# Nanobody replacements against a MalT-like TPR protein

The target was a MalT-like TPR region domain-containing protein from Thermogemmatispora.

Target sequence: MKLNRAAVHHEGAKLLLTQAQRQGERKRLSEAYRELLQARSALGSDVGLWQMYLDVTEAKLFLAQGDVEQSAWLGVKAWGAAQEMGSVKVEPELRALYASLSRKAVTNASVQRLGLELGIC

Starting nanobody, numbered sequentially rather than by an antibody scheme: QVQLQESGGGLVQPGGSLRLSCAASGSFSIFYRMGWYRQVPGKERELVATIDNGGETNFADSARGRFTISRGNAKNTVYLQMNNLKPEDTAVYYCWSLDISDDASTTWGQGTQVTVSS

Predicted complex (target, then binder):
Amino acid sequence: MKLNRAAVHHEGAKLLLTQAQRQGERKRLSEAYRELLQARSALGSDVGLWQMYLDVTEAKLFLAQGDVEQSAWLGVKAWGAAQEMGSVKVEPELRALYASLSRKAVTNASVQRLGLELGIC
Amino acid sequence: QVQLQESGGGLVQPGGSLRLSCAASGSFSIFYRMGWYRQVPGKERELVATIDNGGETNFADSARGRFTISRGNAKNTVYLQMNNLKPEDTAVYYCWSLDISDDASTTWGQGTQVTVSS
Repeated sequence: MKLNRAAVHHEGAKLLLTQAQRQGERKRLSEAYRELLQARSALGSDVGLWQMYLDVTEAKLFLAQGDVEQSAWLGVKAWGAAQEMGSVKVEPELRALYASLSRKAVTNASVQRLGLELGIC
Repeated sequence: QVQLQESGGGLVQPGGSLRLSCAASGSFSIFYRMGWYRQVPGKERELVATIDNGGETNFADSARGRFTISRGNAKNTVYLQMNNLKPEDTAVYYCWSLDISDDASTTWGQGTQVTVSS
């Protein structure tokens, strides 16, 4: 029940992010952030696996908005959670995130930390 | 349009404390996240602490355990309590916010100087 509501809002956020990226519709970013708030509210304080997925999507939103520091910070947080859970599901998305972040700001300390945690640099 | 007003900076001795305040102006803002960055001349701004709409906090390693962040009752004010200050904490501290009431929009304050010196 709570997972169903959170999943619907999370899928909404991903769709809005895609629209913002592909169509240049910047207003979709604020709508995506609102969907993430709804997803997190529906989850409550539990379900660490889903919180990790939400963190990955949020990192992509901050990247799309041009906030390298917030994006990289969330990437490190999500990868740390993945390591604690023994999950590899988000690794491809985080590697793609790092690739995008490093093209924009390779000298940023949080971007470098993400690369180190992922074993890239 | 949102404006951020910092206060509470100043000169303190090592081991001292300061409390920074940031008040946001603007009608009907929804602050997804608010927080503090700092900047030493010649370096990039770096994250110090954030607090999101649901109250979750995040801290840079240099701040964890010494600083706390909180929001005021109206959710348009953010506070940074800085304890056990060190000379390396000397910087200009900037309030930062992400408003999502319309388009997603970030705003920076003008900064407040914190100087830790004997």

Every structure and effect on binding described here was predicted by computer, not measured.

## Ile100→Met

The binder's Ile100, in CDR3, rested against the target's Tyr33 and Arg34 and hydrogen-bonded to Arg34 through its backbone. Methionine ranked far lower than the starting design, which stayed the current lead. No reliable binding arrangement emerged, perhaps because a flexible, unbranched side chain braced the loop poorly.

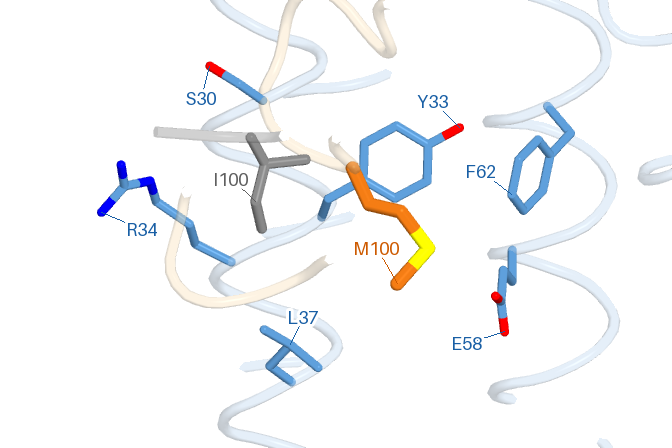
Ile100→Met overlaid on the earlier pose, with the old side chain gray, the new one orange and target residues, including Tyr33 and Arg34, blue. In every panel, a dashed line is a polar contact in that particular model; the text counts only contacts that most of the models share.

## Ile100→Tyr

Tyrosine next replaced the same isoleucine beside target Tyr33 and Arg34. It was expected to hurt badly. The model could not place this variant with confidence, and the ring may have been too bulky for the site.

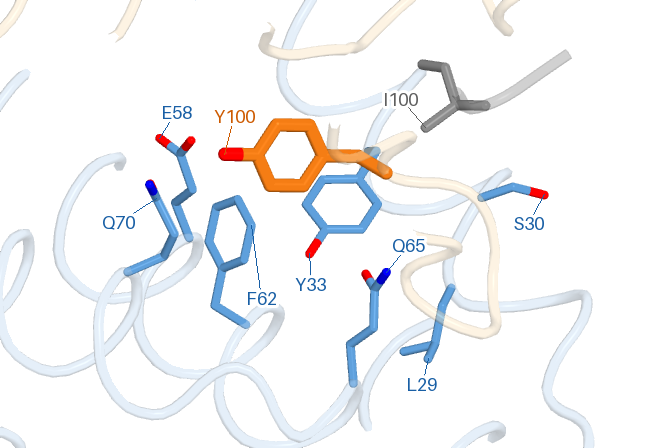
Ile100→Tyr overlaid on the earlier pose, near target Tyr33, Glu58 and Phe62.

## Asn53→Asp and Leu98→Trp

Asn53 in CDR2 touched target Leu37, while Leu98 in CDR3 lay against target Tyr33 and Phe62. Replacing both ranked far lower and gave no trustworthy pose. Either a charge beside leucine or crowding among the aromatic rings could have been responsible.

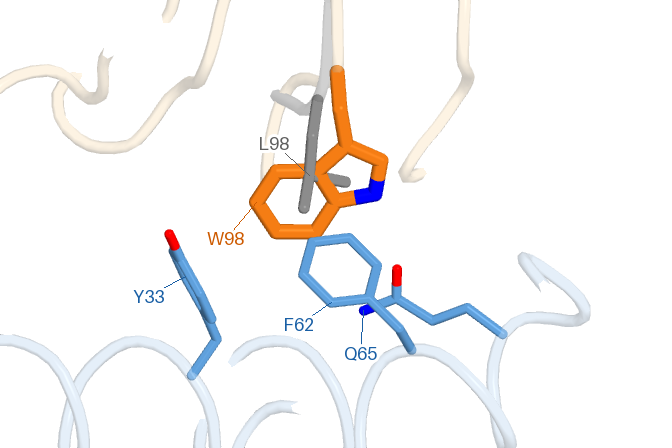
Leu98→Trp with target Tyr33, Phe62 and Gln65.

## Ile100→Val

This replacement shortened the side chain facing target Tyr33 and Arg34 by one carbon. The ranking barely moved, and isoleucine stayed. Valine kept the packing and backbone hydrogen bond, although the binder's Ser101 lost its own bond to Arg34. Like isoleucine, valine is compact and branches next to the backbone, which may be what this position required.

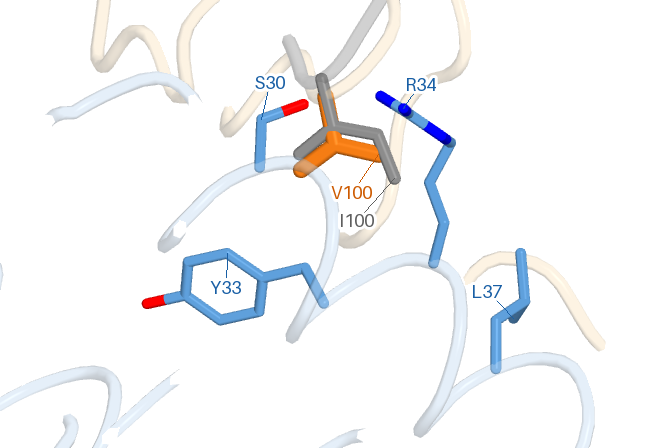
Ile100→Val with target Ser30, Tyr33, Arg34 and Leu37.

## Asp103→Gln

Asp103 in CDR3 only grazed the target's Lys27 and Ser30. Glutamine was expected neither to help nor to hurt and was not adopted. It also brushed target Arg26, but all its contacts were faint, suggesting that the acid had contributed little.

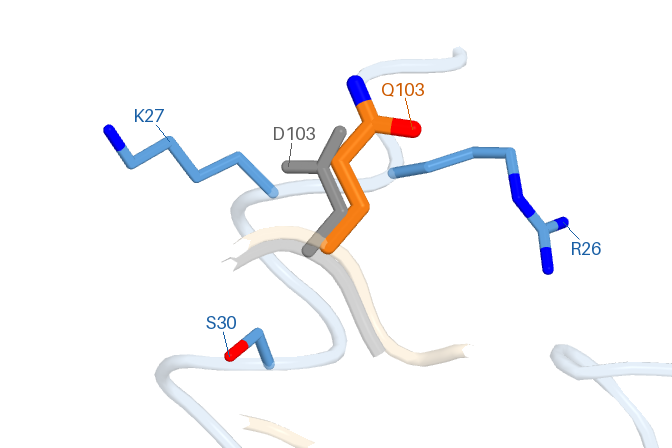
Asp103→Gln with target Arg26, Lys27 and Ser30.

## Asp103→Val and Ala104→Pro

The loosely engaged Asp103 was replaced along with Ala104, which sat against target Leu29, Ser30 and Tyr33. This variant ranked higher and became the current lead. Valine leaned on the target's Arg26 and Lys27, while proline kept alanine's contacts and added Arg26 and Gln65. Proline's ring may have filled space and stiffened CDR3, though this variant alone could not divide the credit.

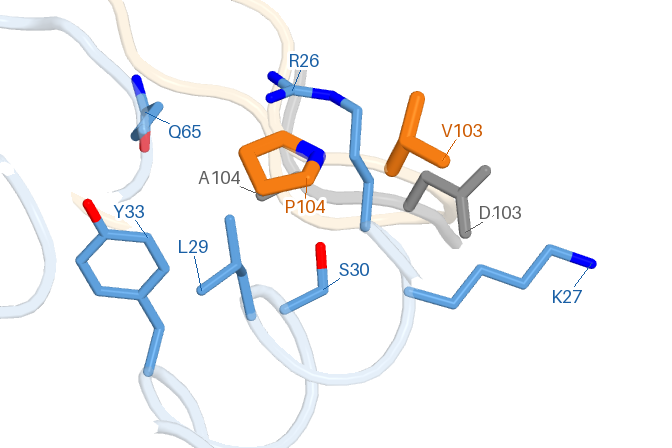
Asp103→Val and Ala104→Pro with target Arg26, Lys27, Leu29, Tyr33 and Gln65.

## Val103→Ser

The newly installed Val103, lying against target Arg26 and Lys27, gave way to serine. The variant ranked level with the current lead, so valine remained. Serine touched only Arg26, implying that the Lys27 packing was dispensable.

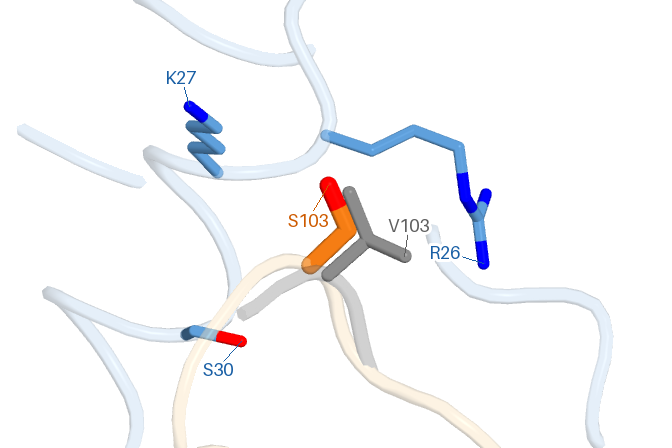
Val103→Ser with target Arg26, Lys27 and Ser30.

## Ile100→Val and Ser101→Lys

In the current lead, Ile100 touched target Ser30, Tyr33 and Arg34, and both it and Ser101 made backbone hydrogen bonds to Arg34. Replacing the pair left the ranking essentially unchanged, and neither replacement was kept. Valine lost the Arg34 packing, but both bonds survived. Position 101 probably tolerated lysine because it engaged the target through its backbone.

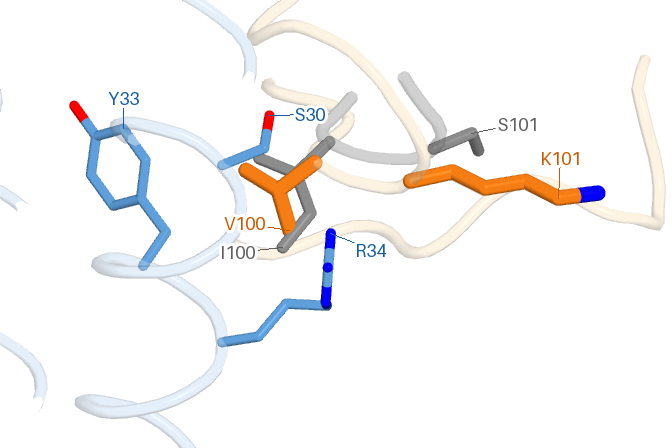
Ile100→Val and Ser101→Lys with target Ser30, Tyr33 and Arg34.

## Gly54→Thr

Gly54 in CDR2 had no consistent contact with the target. Threonine was expected to help, and this variant became the current lead. The new side chain settled against target Leu37, Arg40 and Ser41, plausibly filling unused space with a group suited to a partly polar surface.

The binder's framework also gained hydrogen bonds, from Tyr37 to target Asp67 and from Leu47's backbone to target Glu69. Meanwhile, binder Arg33 and Trp96 let go of target Gln70, and Arg33 came near the like-charged target Arg40.

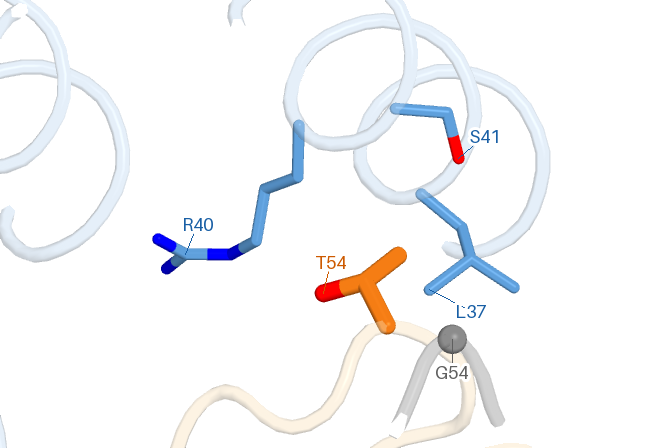
Gly54→Thr with target Leu37, Arg40 and Ser41.

## Thr54→Gly and Pro104→Ala

Two positions reverted together: Thr54, which touched target Leu37, Arg40 and Ser41, and Pro104, which touched target Arg26, Leu29, Ser30, Tyr33 and Gln65. The variant ranked far lower, so both residues stayed. Glycine made no lasting contact. Alanine formed backbone hydrogen bonds to Arg26, Ser30 and Gln65 but packed only against Ser30 and Tyr33. Those bonds apparently could not offset the combined loss of packing, even with Val103 present.

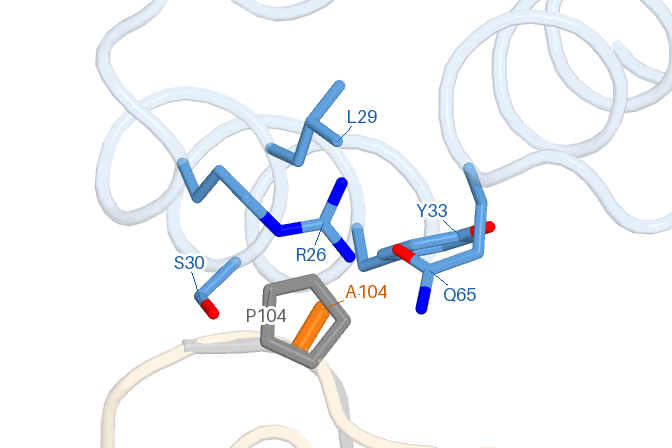
Pro104→Ala with target Arg26, Leu29, Ser30, Tyr33 and Gln65.

## Arg33→Phe and Pro104→Leu

The binder's Arg33, in CDR1, formed a salt bridge with target Glu58 and lay against Phe62, near Arg40. It was replaced together with Pro104, from the patch around target Leu29 and Tyr33. The pair was expected to hurt severely. The nanobody took a different pose, with phenylalanine against target Leu3, Asn4, Ala7 and Trp50, and leucine against target Tyr53, Val56 and Glu93. Losing the salt bridge, the proline or both may have unseated it.

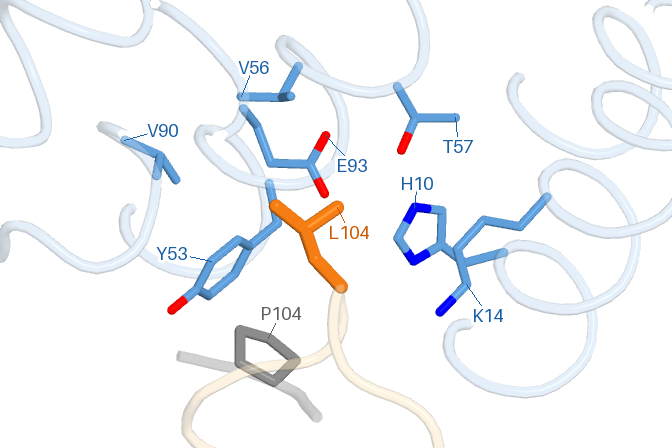
Pro104→Leu near target Tyr53, Val56 and Glu93, with the earlier binder overlaid on the variant's pose.

## Leu98→Lys and Pro104→Leu

Leu98 touched target Tyr33, Phe62 and Gln65, sharing Tyr33 and Gln65 with Pro104. With both replaced, the design fell far below the current lead. Lysine held only Phe62, and leucine lost Arg26 and Tyr33. The binder's Tyr32 also lost its hold on target Glu58 and Phe62. A charge in this aromatic patch, a looser loop or both could explain the drop.

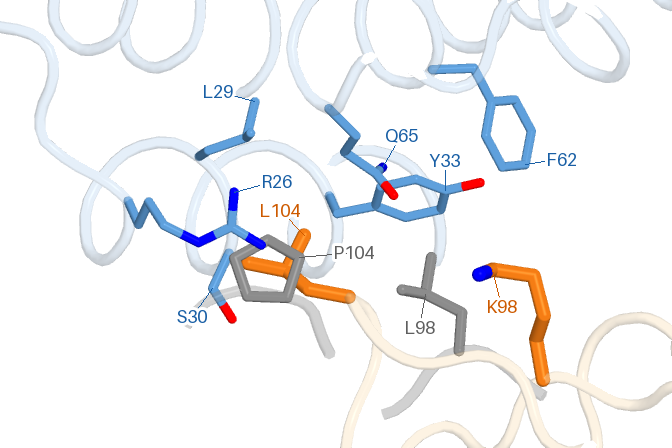
Leu98→Lys and Pro104→Leu with target Leu29, Tyr33, Phe62 and Gln65.

## Asn58→Pro

Asn58 in CDR2 hydrogen-bonded to the side chain and backbone of target Gln70 and rested on Trp73 and Leu74. Proline ranked far lower. It merely skimmed target Lys77, while binder Thr50 lost Gln70 and binder Tyr37 lost target Asp67. Proline lacks a backbone NH and may have distorted this strand, disturbing its neighbours.

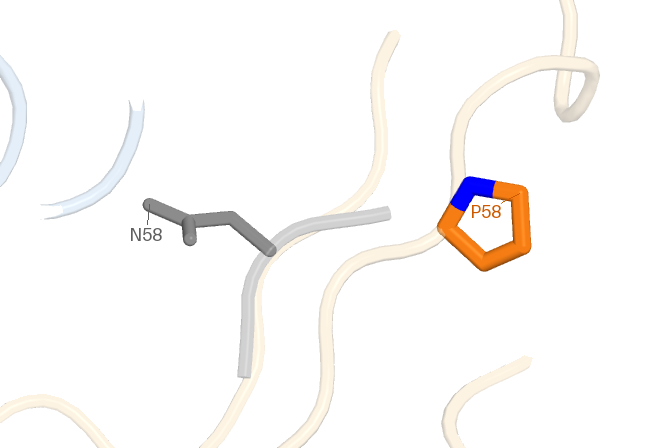
Asn58→Pro with the earlier binder overlaid on the variant's pose and no target residue near enough to draw.

## Val103→Asp

Val103, against target Arg26 and Lys27, returned to the original aspartate. No real change in binding was expected, and valine was retained. Aspartate touched Arg26 and hydrogen-bonded to Lys27's backbone, while binder Pro104 lost contact with target Tyr33. This tolerance suggested that proline had supplied most of the earlier paired gain.

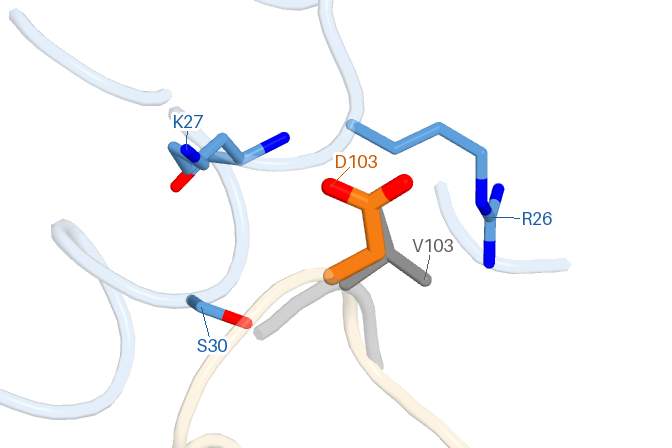
Val103→Asp with target Arg26, Lys27 and Ser30.

## Glu56→Asn and Asn58→Leu

Glu56 in CDR2 touched target Arg40 and formed a salt bridge with Lys77, close to the like-charged Asp55. Asn58 bonded to target Gln70 beside Trp73 and Leu74. The double replacement ranked about the same and was not carried forward. Asn56 kept Arg40 and hydrogen-bonded to Lys77, while Leu58 packed against Gln70, Trp73, Leu74 and Lys77. Nonpolar contact may have compensated for the lost Gln70 bonds and for binder Thr54 leaving target Leu37 and Ser41.

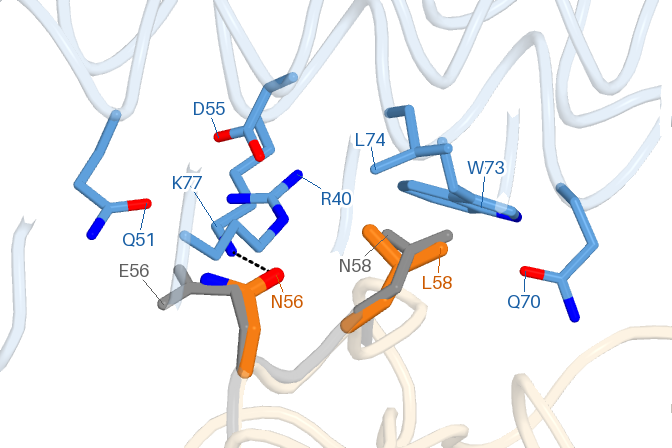
Glu56→Asn and Asn58→Leu with target Arg40, Asp55, Gln70, Trp73, Leu74 and Lys77.

## Asn58→Asp and Leu98→Ile

This variant altered Asn58, the partner of target Gln70, and Leu98, which touched target Tyr33, Phe62 and Gln65. It was expected to hurt greatly. Aspartate gained a salt bridge with target Lys77 and kept Trp73, but lost Gln70 and Leu74. Isoleucine reached only Tyr33, and binder Arg33 also left Phe62. The new charge pair seemingly could not repay these losses, though neither replacement could be blamed alone.

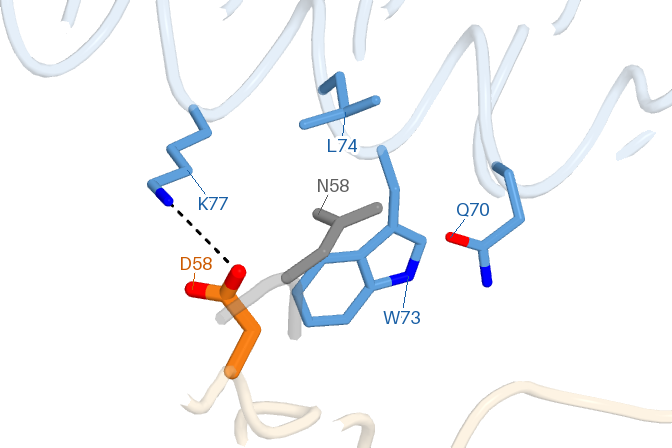
Asn58→Asp with target Gln70, Trp73, Leu74 and Lys77.

## Ile100→Glu

Glutamate replaced Ile100, which touched target Ser30, Tyr33 and Arg34. The variant ranked far lower. Rather than pairing with Arg34, glutamate formed a salt bridge with the target's Arg103 in a different pose. This again suggested that the site needed a compact, branched, nonpolar side chain.

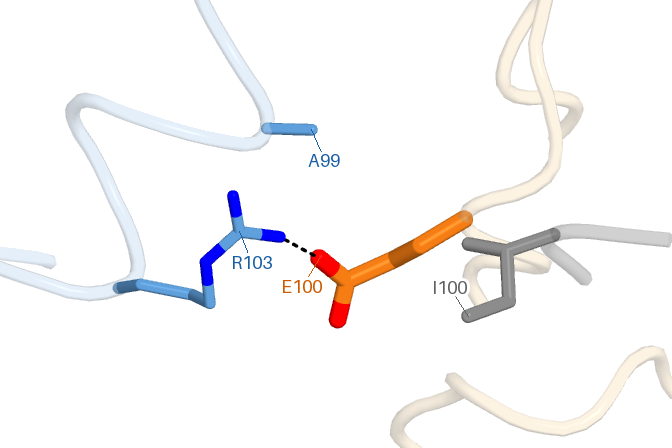
Ile100→Glu near target Ala99 and Arg103, with the earlier binder overlaid on the variant's pose.

## The resulting design

The best design carried Gly54→Thr, Asp103→Val and Ala104→Pro. It ranked far higher than the start, with a confidently predicted interface.

Its sequence: QVQLQESGGGLVQPGGSLRLSCAASGSFSIFYRMGWYRQVPGKERELVATIDNTGETNFADSARGRFTISRGNAKNTVYLQMNNLKPEDTAVYYCWSLDISDVPSTTWGQGTQVTVSS

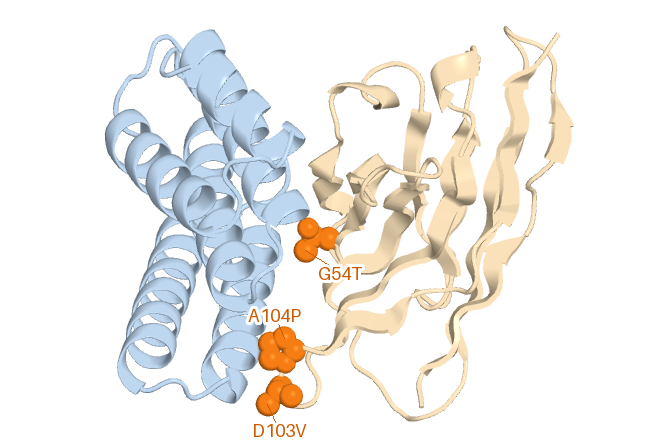
The whole final complex, with the target pale blue, the binder pale orange and side chains that differ from the start as orange spheres.

## What the predictions favor

The predictions favor close nonpolar packing around the target's Tyr33 and Phe62, supplied by binder Tyr32, Trp96, Leu98 and Ile100. Position 100 suited isoleucine or valine, but not methionine, tyrosine or glutamate. Leu98 and Arg33, the salt-bridge partner of target Glu58, appear worth keeping, although they were only replaced alongside other residues.

The gains were associated with proline at binder position 104, against the target helix bearing Arg26 and Leu29, and threonine at 54, against target Leu37, Arg40 and Ser41. Binder position 58 suited asparagine or, alongside Asn56, leucine, both of which engaged target Gln70, Trp73 and Leu74. Binder position 103 accepted every residue tried.

The predictions argue against proline at 58, added bulk or charge at the aromatic patch, and giving up close packing for a new salt bridge.